Substitutions in a nanobody against an ice-binding protein

The target is an ice-binding protein with this sequence: MLSHSVLSLGSLLLALNFHGADSATTPLVDENPRPVVLLGTAGDFAILTKTGVTTTGVTDVTGDMGTSPIAAAALTGFSLTIDSTNTFSLSTHVTGKLFAASYTSPTPSKMTTAISDLVTACKDAAGRVNPDVLDLGAGTIDGLTLAPGLYKWGSSVDFTKLTFKGKDLAQGADPVWILQVTGDLIVGAGAIVTLTNGALAKNIFWQVAGSTTLHTTAAMKGIILCAKSIVFQTGSSLNGKALAQTAVTLDATTIKDVKDATIVKV

The site is a set of strands and adjoining loops, rich in threonine and other small residues, with a few hydrophobic and charged side chains among them. Both the structures and the binding outcomes described here come from computation, not measurement.

The binder is a 117-residue nanobody that starts as: QWQLVESGGGLVQAGGSLRLSCTASGFTISTFDMGWYRQTAGNEREWVAFITNDGIKIYADSVKGRFTISRDNAKNTVYLQMNSLKPEDTAVYYCAAFDRATVEFSWGQGTPVTVSS

The predicted pose of the binder on its target:
């Protein structure tokens, strides 16, 4: 038990060699989370794309969606009913509004701003440096429990079971995960994501430089900032946001938006 | 209180059949997607079969052609017909209800299935 006796009375966290098996009593009351990725107006959307959204089967989306610069014709399979203002559409598949660049003012500029904010958010998330964890599991993270922080993979990432476990932070701040995936994100068939100990889907940011696939029945959580497409296979679900710089494909999919991570109206 | 109760597990010879049932109480399954998952000792729970609220059936590759999921909303019950059983099908089988409104799962307590060679 003789530690290398550095008696510090400051608020500096000392890294004692109790890591690993015993973490329940760690006094980390002054630790701050990583800053959230600010979504700007992209955070108003459950689904946001540049080249369209396609659905088949009985899809349920709770939240707004939009696409730009592509026209509303690229919102496929929703049986759109345009509002009398011509600024958005409705669909029986969506509890919320569907926006496209081809609709009446102010929708075109709204969508241009939202897409610009998406690109900015993707650049912010990708540009975060000094990862706490590098290449975890060599990209295969099945059954792992992730502490809050910045993760980077030089590869694709795959899993069928993943747990996000929060921790107590300074001023009761919510924990944040930023997950930088250089390749593809592959959420395997039947996948389940578990949130514990203060973890919230709105504070989990997946930055994916490749494409994202949620395989059949995969139940995903978090905000997906994808440089390419996001594909939802049959019966898959997301509690979060699907923000793609190309397209989103849905098939009997359930998506429930989360309150965005933006601060109160600045 | 919301509850899922599985039944129909037991010991069966390889090549045999079992039919699992899962009955819900405290809620109606008509708007839920329903599923079967299984777990062996020391391993994570794995997905087996899924049926959407409107009847689309989806299976894990390891059980396709052998297992059939079905639902009877009037009886508040979901079934898993397991044919051509193999020793590797030995597990505790869990019923799951997926609430599309909340994107959350509710789980049963499980029913053990043992397939002897």

Numbering is sequential along each chain and follows no antibody scheme. Initially, the binder's framework covers target I192 and its surroundings, CDR2 lies against target V58, T216, T217 and T234, and CDR3 reaches target D60, T254 and K256. Each step alters the incumbent, meaning the best design so far, and only improvements are carried forward.

Step 1 makes A101->W and V103->S in CDR3. Carrying these, the binder is predicted to attach far less firmly. In the incumbent, the backbone of A101 hydrogen-bonds to target K256, and V103 rests against target N239 and K256. The variant cannot be placed reliably on the target. Crowding by tryptophan and the loss of valine's packing are both plausible causes.

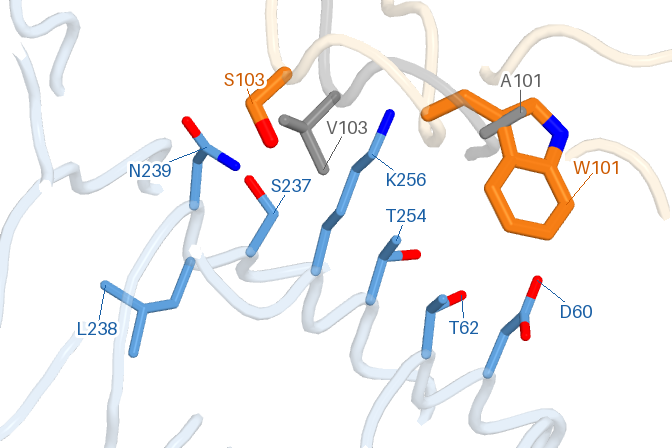
A101->W and V103->S are shown near target N239, T254 and K256, with old side chains gray, new ones orange and target residues blue. In every panel, a dashed line is a polar contact in that particular model; the discussion ignores those that don't recur across predictions.

Step 2 makes I58->S in CDR2 and V103->T. Should they be adopted, the target is expected to be held more weakly. Binder I58 lies against target T216, T217 and T234, whereas serine only grazes T216 and T234. Binder T103 keeps target N239 but loses K256. Reduced packing seems to outweigh a new salt bridge between binder E44 and target K161.

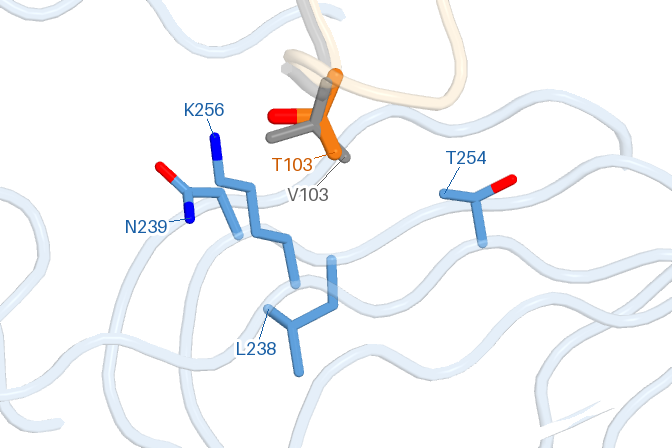
V103->T is shown with target L238, N239, T254 and K256.

Step 3 combines D54->P in CDR2 with F105->E in CDR3. This variant probably binds far less strongly, going by the prediction. In the incumbent, D54 touches target V58, and F105 covers target I192 and A219. No dependable complex emerges for the variant. A carboxylate would suit that nonpolar patch poorly, though proline could also distort CDR2.

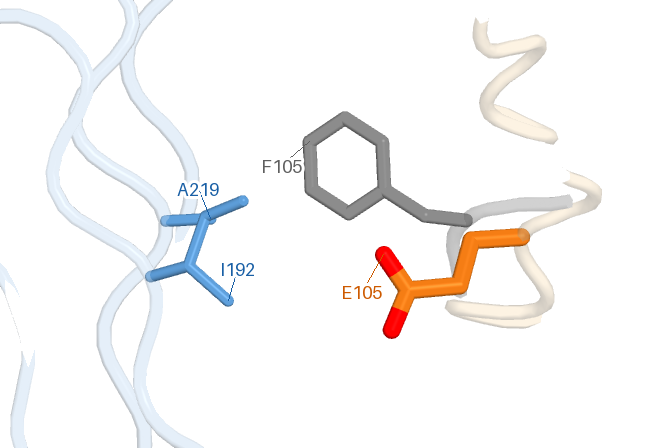
F105->E is overlaid on the incumbent's pose beside target I192 and A219.

Step 4 makes F50->Q alone, in CDR2. The variant's computed binding falls far short of the incumbent's. Binder F50 sits against target T217, and with glutamine the binder finds no convincing position. The ring likely supplies a nonpolar face for the threonine's methyl group that a flexible amide cannot replace.

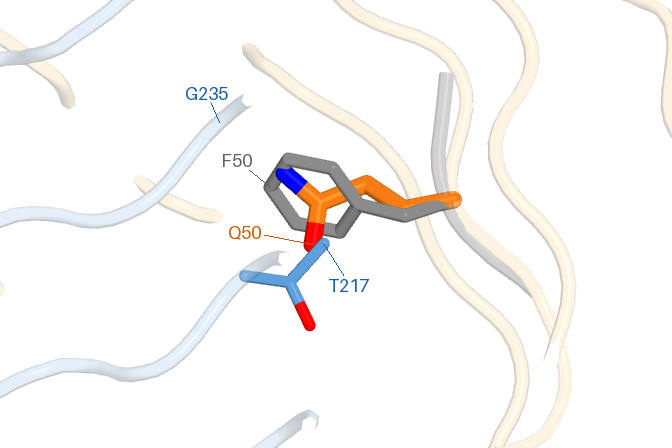
F50->Q is shown with target T217 and G235.

Step 5 pairs F50->W with A101->D. With these, modelled binding comes out far weaker than for the incumbent, which is still the starting design. Binder W50 continues to meet target T217, and D101 keeps the backbone hydrogen bond to target K256, but binder R100 loses its packing against target T254. These small changes do not readily explain so large a drop.

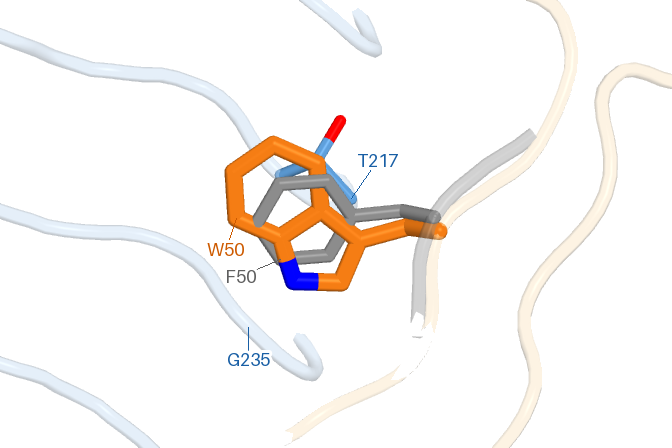
F50->W appears beside target T217 and G235.

Step 6 makes I56->R in CDR2 and A101->G. Carrying both, the binder is predicted to attach more firmly. Binder I56 only brushes target T234 and A252, while arginine lies along T234 and forms a salt bridge with target D251. Binder G101 retains the backbone bond to target K256, and binder E44 gains a salt bridge with target K161. The charge pairing is a likely contributor, although glycine's share cannot be separated. Both substitutions enter the incumbent.

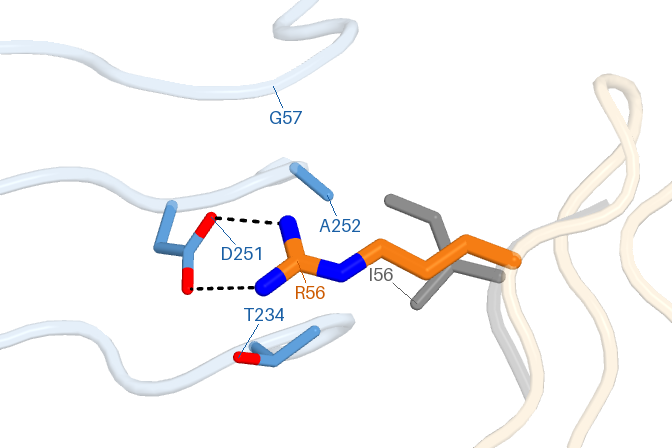
I56->R is shown with target G57, T234, D251 and A252.

Step 7 makes T52->I in CDR2. Should it be adopted, the target is expected to be held more tightly. Binder T52 has no consistent partner, whereas isoleucine lightly touches target V58, G235 and A252. Binder R100 also gains a hydrogen bond to the backbone of target A252. The larger, nonpolar side chain may fill some space and help settle that arginine. I52 is carried forward.

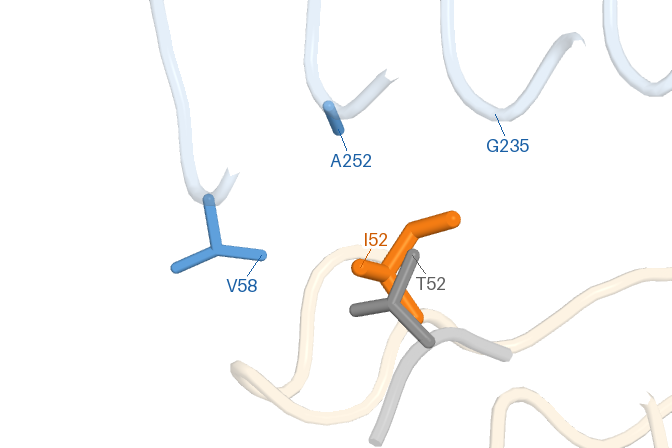
T52->I appears among target V58, G235 and A252.

Step 8 combines R56->K with I58->F. By the prediction, this variant probably binds far less strongly. Lysine holds neither of the arginine's partners, target T234 and D251, and phenylalanine keeps target T234 but loses T216 and T217. Binder R100 gives up its salt bridge with target D60. Its new hydrogen bond to target T254, and packing of binder Y37 on target I192, apparently do not compensate.

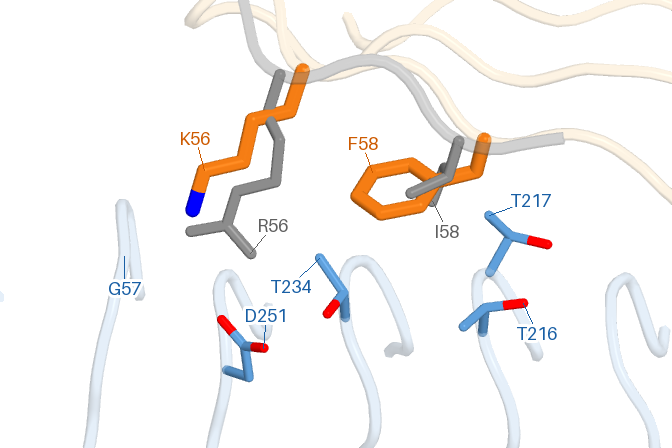
R56->K and I58->F are shown with target T216, T217, T234 and D251.

Step 9 pairs R56->K with F98->H in CDR3. The variant's computed binding roughly parallels the incumbent's, and the incumbent stays. Binder K56 touches target T234 without bridging to D251, and H98 keeps target T254 but loses S237, which binder V103 picks up. Binder R100 loses its bond to the backbone of target A252. The D251 bridge thus looks dispensable here, which suggests that the phenylalanine, or its combination with lysine, accounts for step 8.

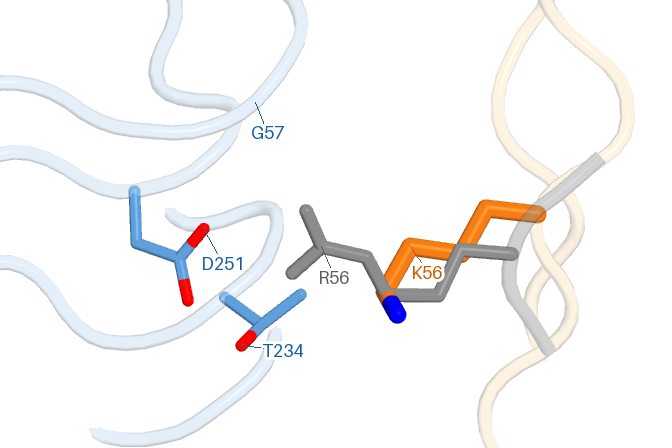
R56->K appears beside target G57, T234 and D251.

Step 10 makes I58->D and G101->K. With these, modelled binding comes out far weaker than for the incumbent. Binder D58 touches and hydrogen-bonds to target T216 but leaves T217 and T234. Binder K101 only skims target K256, as glycine does in this incumbent. Packing also lapses between binder R56 and target T234, and between binder F98 and R100 and target T254, though binder Y37 and F50 gain contact with target I192 and T216, respectively. Aspartate may be too short and polar to span the threonines, and lysine may be repelled by target K256.

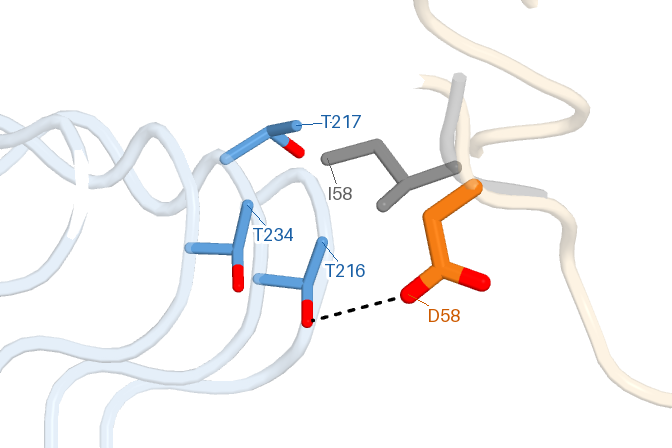
I58->D is shown with target T216, T217 and T234.

Step 11 makes R100->L alone, in CDR3. Carrying it, the binder is predicted to attach far less firmly. Binder R100 forms a salt bridge with target D60, hydrogen-bonds to the backbone of target V58 and A252, and lies against target T254. The leucine variant has no trustworthy placement, presumably because leucine lacks the reach, charge and side-chain donors those interactions need.

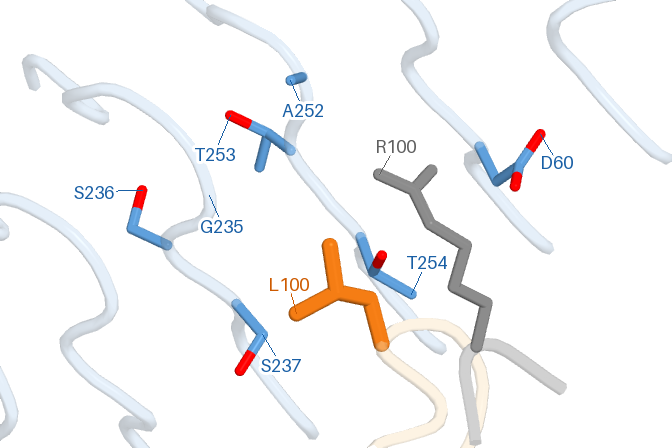
R100->L is overlaid on the incumbent's pose near target D60, A252 and T254.

Step 12 combines R56->H with R100->Y. Should they be adopted, the target is expected to be held far more weakly. The arginines that pair with target D251 and D60 are both removed, and the binder's position becomes uncertain. Given step 11, losing R100 could be enough, since tyrosine offers a hydroxyl but no positive charge. Histidine's contribution is unknown.

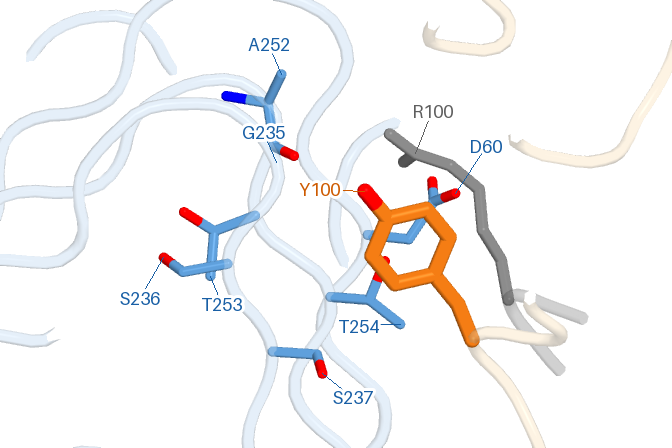
R100->Y is overlaid on the incumbent's pose near target D60, A252 and T254.

Step 13 makes N53->R and I58->L in CDR2. This variant probably binds more strongly, as modelled. Binder N53 only grazes target V58, while arginine forms a salt bridge with target D60, and leucine preserves the packing against target T216, T217 and T234. Binder R100 adds a hydrogen bond to target T254 and Y37 meets target I192, although R56 slips off target T234. The added charge pair is a reasonable explanation, but leucine may also fit better. Both substitutions are kept.

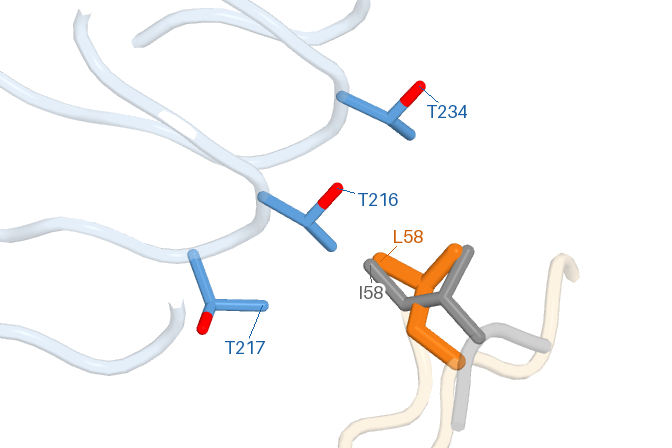
I58->L appears beside target T216, T217 and T234.

Step 14 makes F50->I and I52->L. The variant's computed binding underperforms the incumbent's by a wide margin. Binder I50 still meets target T217, and L52 settles against target G235 in place of light touches on V58, G235 and A252. The contacts leave the drop unexplained, though loss of the phenyl ring would be consistent with step 4.

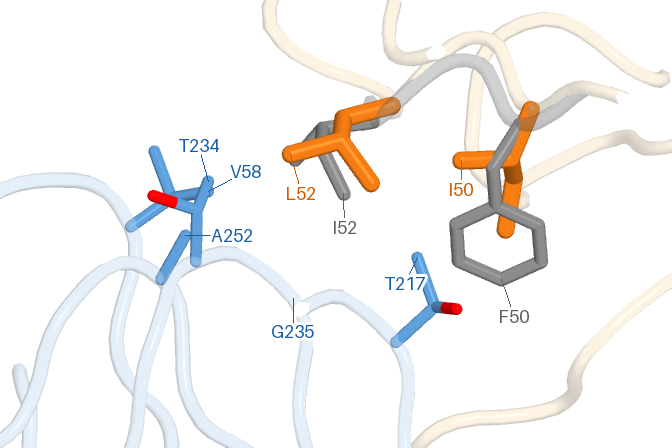
F50->I and I52->L are shown with target V58, T217, G235 and A252.

The best design overall comes from step 13. It carries T52->I, N53->R, I56->R, I58->L and A101->G, and is predicted to bind far more strongly than the start, with a confidently modelled interface. Its sequence is: QWQLVESGGGLVQAGGSLRLSCTASGFTISTFDMGWYRQTAGNEREWVAFIIRDGRKLYADSVKGRFTISRDNAKNTVYLQMNSLKPEDTAVYYCAAFDRGTVEFSWGQGTPVTVSS

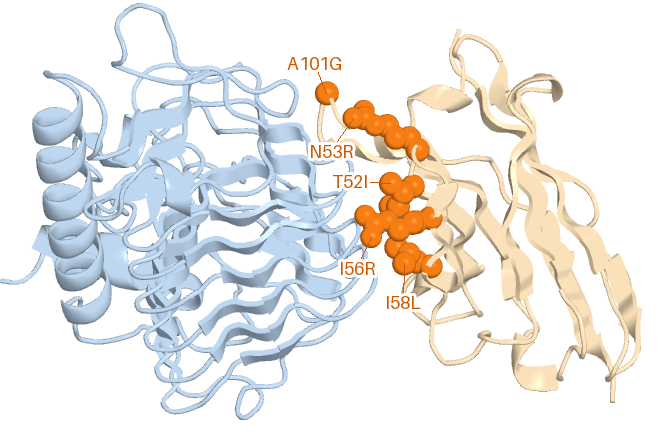
The whole final complex is shown with the target pale blue, the binder pale orange, and side chains that differ from the start as orange spheres.

Against this target, the predictions favor positive charge facing target D60. Binder R100 is the clearest case, combining a salt bridge with backbone hydrogen bonds, and R53 joins it in the best design. Binder R56 pairs with target D251, although that bridge appears less essential. Around target T216, T217 and T234, the predictions favor nonpolar side chains of particular shapes: phenylalanine at binder position 50, leucine or isoleucine at 58, and isoleucine nearby at 52.

Elsewhere in the favored design, binder Y37, F105 and W107 cover target I192, W47 lies over target A189 and G190, and F98 meets target S237 and T254. A small residue at binder position 101 and valine at 103 sit beside target K256, and binder E104 pairs with target K221. The predictions argue most directly against replacing R100 or making F50 polar. On the less certain evidence of paired substitutions, they also disfavor tryptophan or isoleucine at binder position 50, polar or aromatic residues at 58, bulk or charge at 101, small polar residues at 103, and an acid at 105.